# Mutations in a minibinder against TabA

A loop tyrosine, with two acidic residues close by, marks the binding site on the toxin-antitoxin biofilm protein TabA from Verrucomicrobiota. The starting 65-residue minibinder lays its helix against this tyrosine and pairs its third strand with a target strand.

Target sequence: MAYAAEMLRPGSAAQSRIGLVGLGQTERIELAAGAFALDQAYEPKQRPDGFFESHRRYIDVQVIVAGEELMEVEDISRLTVALPYNPERDFIKYADTAVASVLRMRTGDVAIFYPEDGHMPSLYWRGSGLVRKTVVKVPVA

Starting binder: MKLKLKSGFPASILIDEDSGLVVLVFNFNPFSDDVEEFLKAVAEGMKFVLEEKKRLKEKRKEKEQ

Co-folded model of the target and the binder:
Amino acid sequence: MAYAAEMLRPGSAAQSRIGLVGLGQTERIELAAGAFALDQAYEPKQRPDGFFESHRRYIDVQVIVAGEELMEVEDISRLTVALPYNPERDFIKYADTAVASVLRMRTGDVAIFYPEDGHMPSLYWRGSGLVRKTVVKVPVA
Amino acid sequence: MKLKLKSGFPASILIDEDSGLVVLVFNFNPFSDDVEEFLKAVAEGMKFVLEEKKRLKEKRKEKEQ
């Protein structure tokens, strides 16, 4: 969690570093205790290009550093698996659903997703543009 | 709905009792908020979410039996 706080502190080294991540690129930062961060820069996608996913080995701490996006969330007990668990990527893909809850995420917002929290992140919100986001991956137990 | 943690740091919580979904969102303002208080709030919130998820799963099992 110290990395998330550093990322949000104005003028920090972490904030300067993510400011240099290129559009469409991801930079991996190794952290203590088996955690890591994925520093990202992207333009949000239209909802039809999104998909629900979950992770088994890590908790997601998603930190909006710049910009804004929508995220849809639903418990995986309510989702239908489309692609089974990929152990190399720590990832499950789910079929779409019309009944998920919606989070509006703005600069400074932090959302925490556990393995049972199916999520479709990085969605376009009216007026949104470039998003800079770090995802801190915290090992489950 | 809005949740105010013991640390005083505001957070939003999403709960769906039927599925047991519990998601916590913190709203940190880097220009006005204290990062050390934020770290304490995140730790408190993670514990709260785990306990609440467990509670809802137990309640759902009892209802289905």

All structures and binding outcomes here come from computational predictions of the complex, not from measurement.

(1) The first mutation modeled is Phe28Tyr, and it appears to leave binding unaffected. Either ring, on the binder's third strand, rests against target Leu8, while the backbone hydrogen-bonds to target Gly108. The hydroxyl finds no partner, and the starting binder remains the working design.

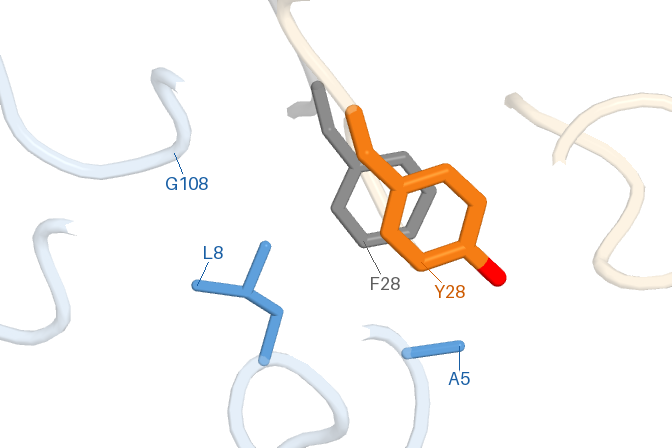
Phe28Tyr, with the old side chain in gray, the new one in orange, and target Ala5, Leu8 and Gly108 in blue. These views use one predicted model apiece and draw its polar contacts as dashes; only those that persist from model to model count as bonds in the text.

(2) With Leu50Glu, predicted binding rises. Leucine at this helix position lies against target Tyr114; glutamate keeps that contact and adds a hydrogen bond to it. The gain probably reflects a match to both the nonpolar and polar character of the tyrosine. This becomes the working design.

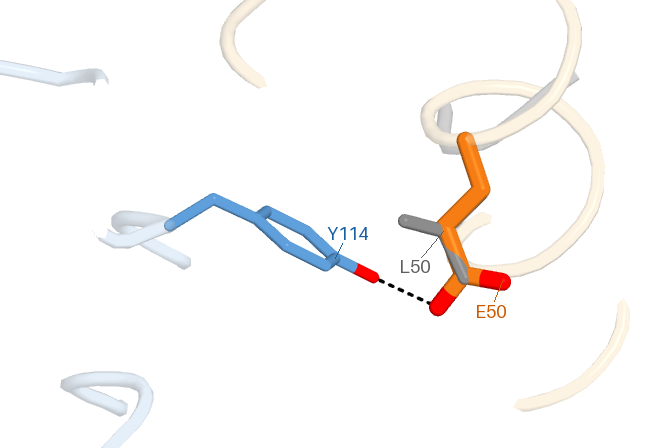
Leu50Glu beside target Tyr114.

(3) Ser19Gln, compared with the working design, is predicted to reduce affinity sharply. Both residues touch target Arg78 from a binder loop, but only serine hydrogen-bonds to target Glu74. A bond from binder Arg60 to target Ser77 also disappears. Glutamine may be too long for this polar arrangement, and serine stays.

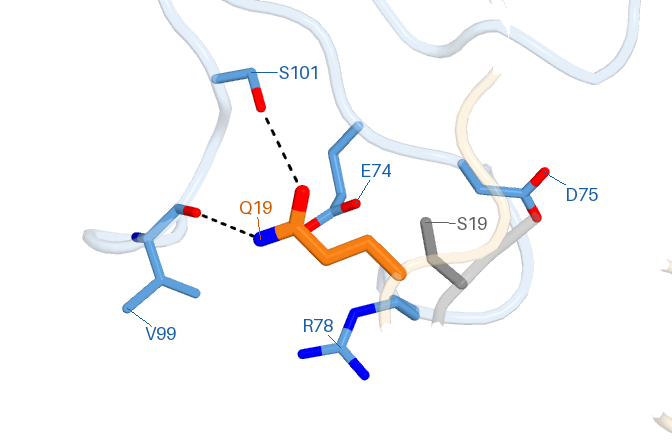
Ser19Gln among target Glu74, Asp75, Arg78, Val99 and Ser101.

(4) Modeling Leu24Glu suggests severely impaired binding. Leu24, in the third strand, forms a backbone hydrogen bond with target Ile112, whereas the mutant has no reliable placement on the target. Glutamate could make the same bond, so its charge may instead disrupt nonpolar packing that supports the strand. The mutation is dropped.

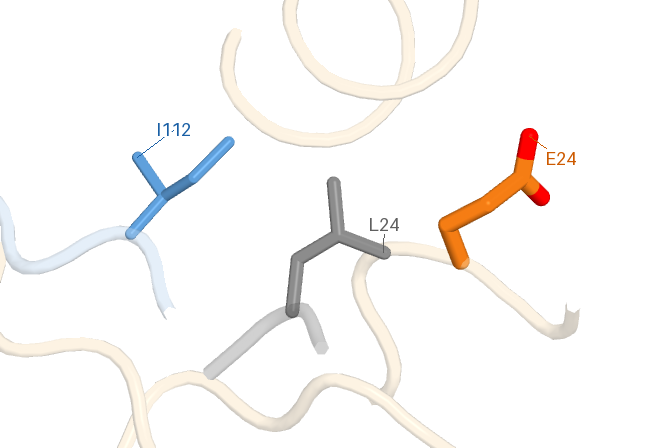
Leu24Glu laid onto the earlier design's pose, with target Ile112.

(5) Given Phe31Glu, computed binding stays level. This loop position loses its contact with target Pro10, and binder Pro30 leaves target Leu8 and Pro10. In possible compensation, binder Val35 meets target Arg9, and binder Phe38 meets target Leu8 and Val110. The working design keeps phenylalanine.

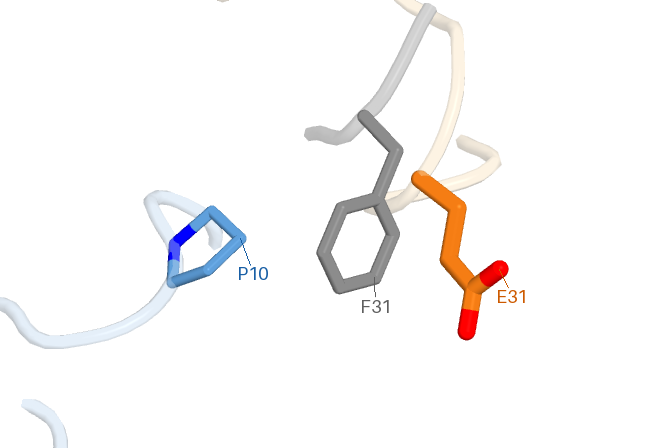
Phe31Glu near target Pro10.

(6) Leu39Tyr is predicted to preserve affinity. Leucine on the helix touches target Met1, and the larger tyrosine also reaches target Ala2. There seems to be room for a ring but no clear benefit, so it is not carried forward.

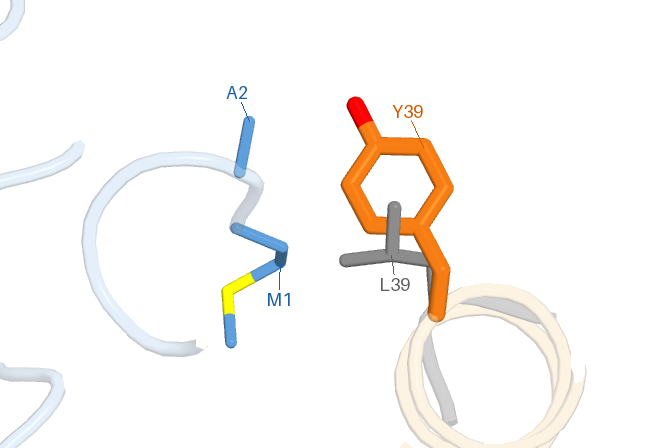
Leu39Tyr with target Met1 and Ala2.

(7) When Leu24Asp is modeled, binding appears greatly impaired. The pose with a backbone bond to target Ile112 gives way to an uncertain one. Aspartate is charged and poorly suited to strands, either of which could unsettle the pairing. Leucine is retained.

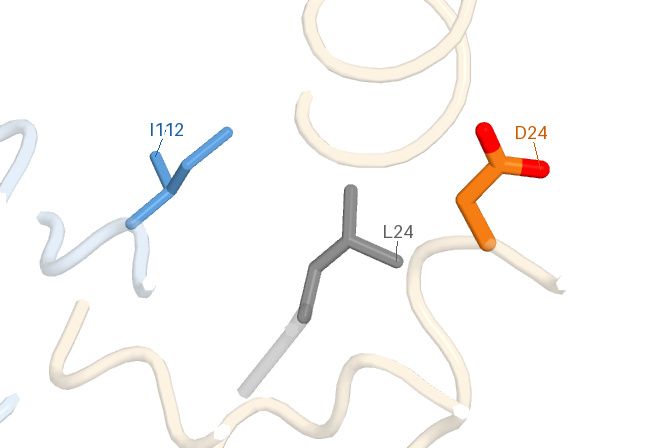
Leu24Asp superimposed on the earlier design's pose, beside target Ile112.

(8) With Phe28Tyr, now in a binder carrying Glu50, predicted binding rises. Tyrosine keeps the contact with target Leu8 and the backbone bond to target Gly108, and this time also touches target Ala5. That extra packing may help, although the neutral result in design 1 suggests a benefit that depends on context. Tyr28 joins the working design.

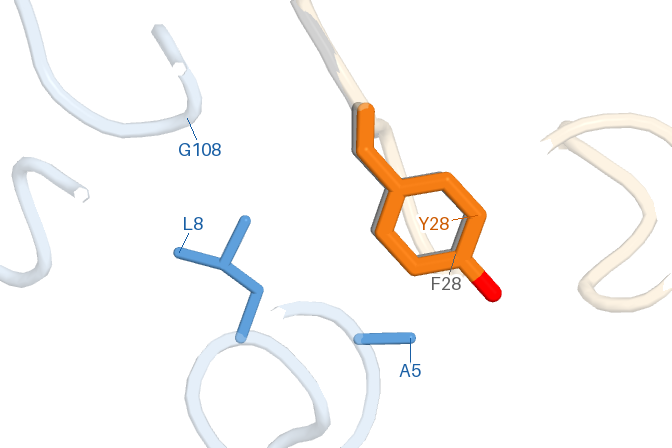
Phe28Tyr with target Ala5, Leu8 and Gly108.

(9) Leu24Pro is predicted to reduce affinity drastically, and no dependable pose emerges. Proline lacks an amide hydrogen and constrains the backbone, so it probably disrupts the pairing that leucine makes with target Ile112. It is not kept.

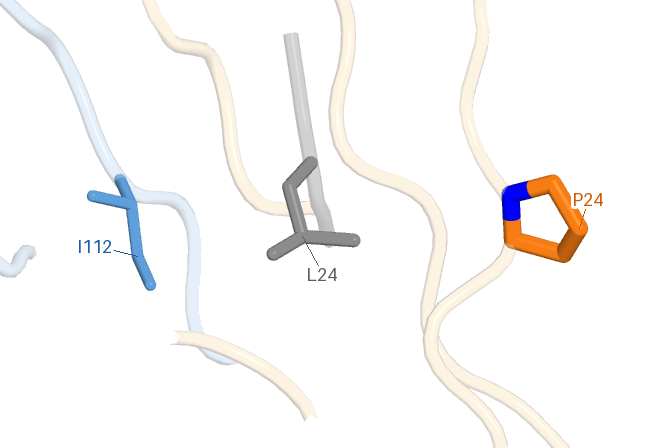
Leu24Pro laid onto the earlier design's pose, next to target Ile112.

(10) In the model, Asp33Gln appears to impair binding. Neither residue at this loop position contacts the target consistently. Binder Pro30 loses contact with target Leu8, but that also happens without penalty in design 5, so the contacts do not explain the result. Aspartate stays.

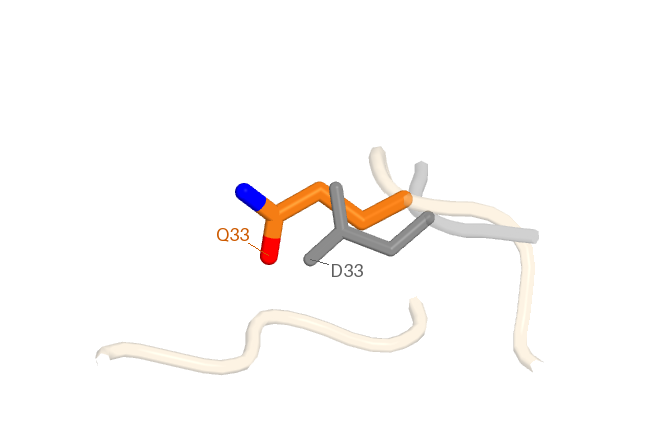
Close-up of Asp33Gln in the binder.

(11) Given Lys53Phe, computed binding drops steeply. Lysine on the helix lies along target Tyr114 and forms a salt bridge with target Asp117, while the mutant cannot be placed with confidence. A neutral ring cannot replace that charge pairing, which plausibly accounts for the loss. Lysine is retained.

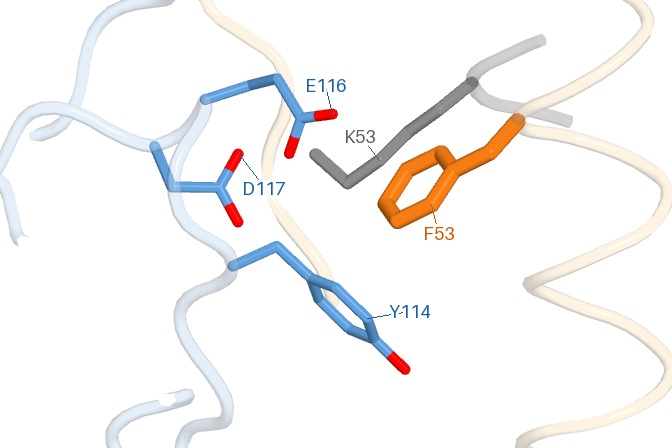
Lys53Phe overlaid on the earlier design's pose, with target Tyr114, Glu116 and Asp117.

(12) Val42Leu/Val49Ile, compared with the working design, is predicted to enhance affinity. On the helix, Leu42 touches target Met1 as valine does, while Ile49 keeps target Tyr114 and also reaches target Ile112. Binder Ser19, Val25 and Met46 gain contacts with target Asp75, Asp109 and Met1, respectively. Binder Asp18 loses a backbone hydrogen bond to target Arg78, and binder Pro30 parts from target Leu8. Slightly larger aliphatic side chains likely fill the interface better, though neither mutation can be credited alone. Both enter the working design.

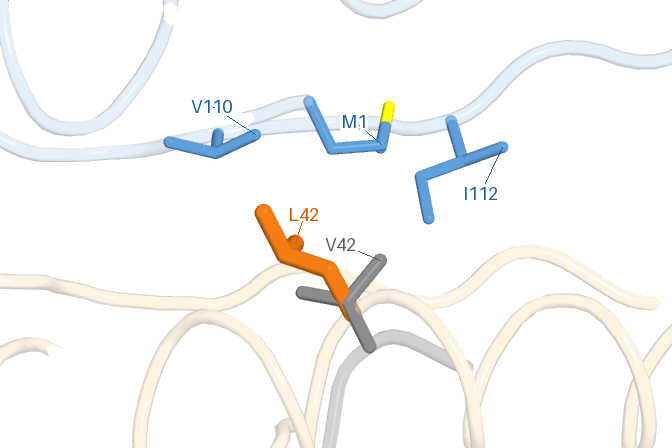
Val42Leu with target Met1, Val110 and Ile112.

(13) Modeled together, Leu24Pro/Leu42Val appears to impair binding severely. Without a reliable pose, neither the strand's bond to target Ile112 nor the contact of position 42 with target Met1 can be assessed. Proline alone has a similar effect in design 9 and could suffice here. Neither mutation is kept.

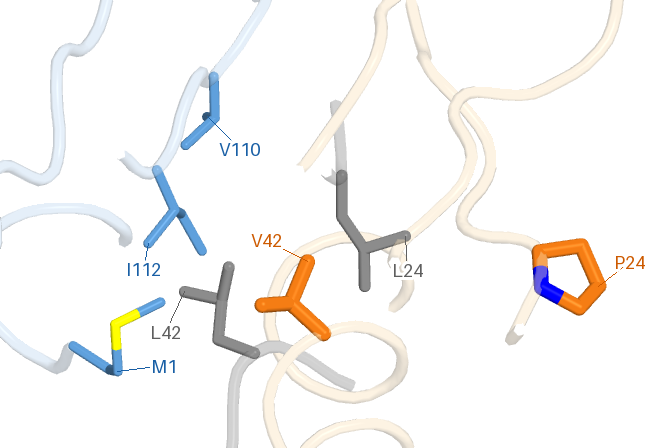
Leu24Pro/Leu42Val with target Met1, Val110 and Ile112.

(14) With Asp34Ser, predicted binding drops. This loop position has no lasting contact with the target before or after, so the interface offers no explanation. The aspartate may stabilize the start of the binder's helix, and it stays.

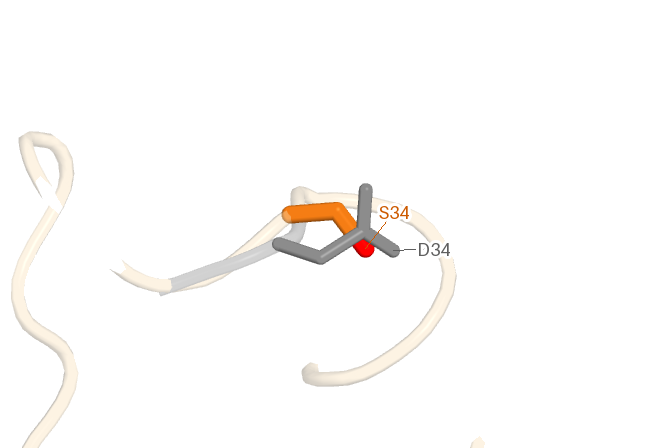
Close-up of Asp34Ser in the binder.

(15) Leu24Pro, applied alone to the current working design, is again predicted to reduce affinity greatly. The pose containing the bond to target Ile112 is no longer reliably found, suggesting that the bulkier helix residues cannot offset a disrupted strand. Leucine remains.

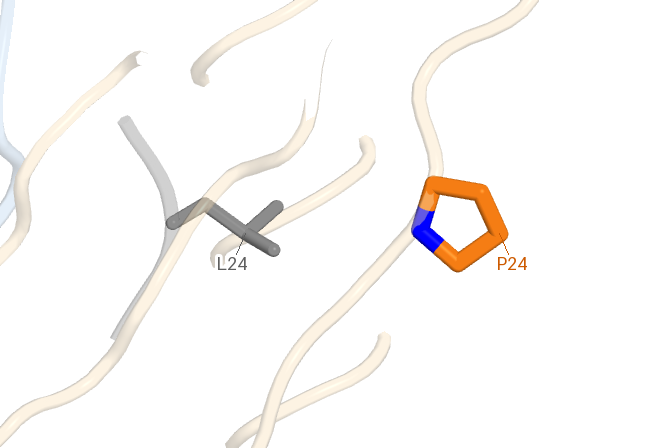
Leu24Pro laid onto the earlier design's pose.

(16) Modeling Leu24Pro/Lys59Leu indicates much weaker binding, with no trustworthy placement. In the working design, Leu24 pairs with target Ile112, whereas Lys59 on the helix has no regular target partner. Proline is the likely cause, and the effect of Lys59Leu cannot be separated. Both are dropped.

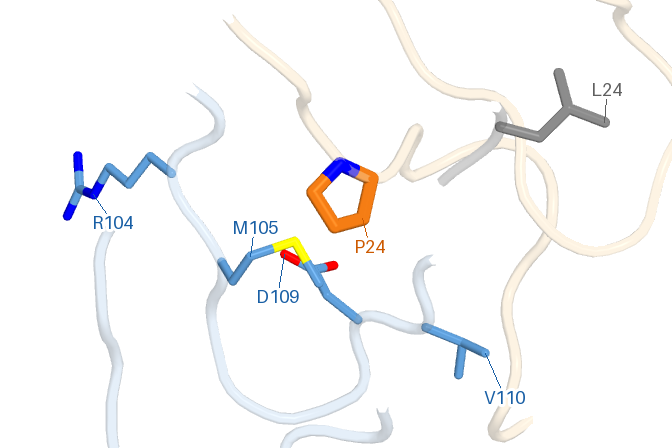
Leu24Pro overlaid on the earlier design's pose, with target Arg104, Met105, Asp109 and Val110.

The best binder overall is design 12, carrying Phe28Tyr/Val42Leu/Val49Ile/Leu50Glu. It is predicted to bind far better than the starting binder, and its interface is modeled with confidence.

Final binder: MKLKLKSGFPASILIDEDSGLVVLVFNYNPFSDDVEEFLKALAEGMKFIEEEKKRLKEKRKEKEQ

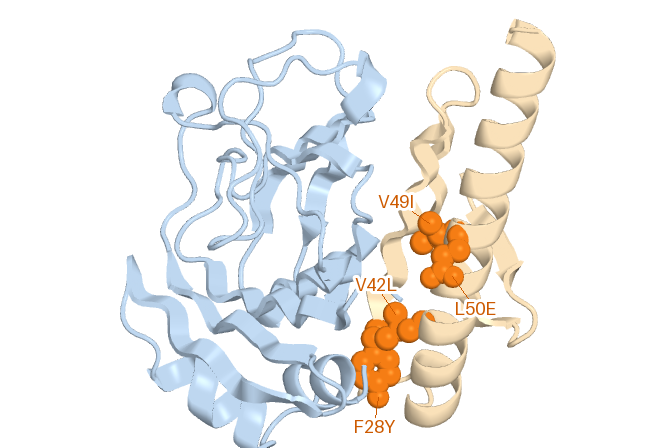
The final complex, with the target in pale blue, the binder in pale orange and the mutated side chains as orange spheres.

The predictions favor a binder whose residues 24, 26 and 28 pair through the backbone with target Ile112, Val110 and Gly108. Position 24 does best with leucine, and proline or an acidic residue there is strongly disfavored. At position 28, an aromatic ring covers target Leu8, with tyrosine matching or exceeding phenylalanine.

On the helix, the predictions favor surrounding target Tyr114 with an aliphatic residue at 49, a hydrogen-bonding glutamate at 50, and a lysine at 53 that pairs with target Asp117. Leu42 and Ile49, preferred as a pair over valines, join binder Met46 in covering target Met1 and Ile112. Binder position 31 tolerates glutamate, and 39 tolerates tyrosine. The models argue against phenylalanine at 53, lengthening the small polar Ser19 to glutamine, and the neutral replacements tried at Asp33 and Asp34, even though those two residues make no consistent contact with the target.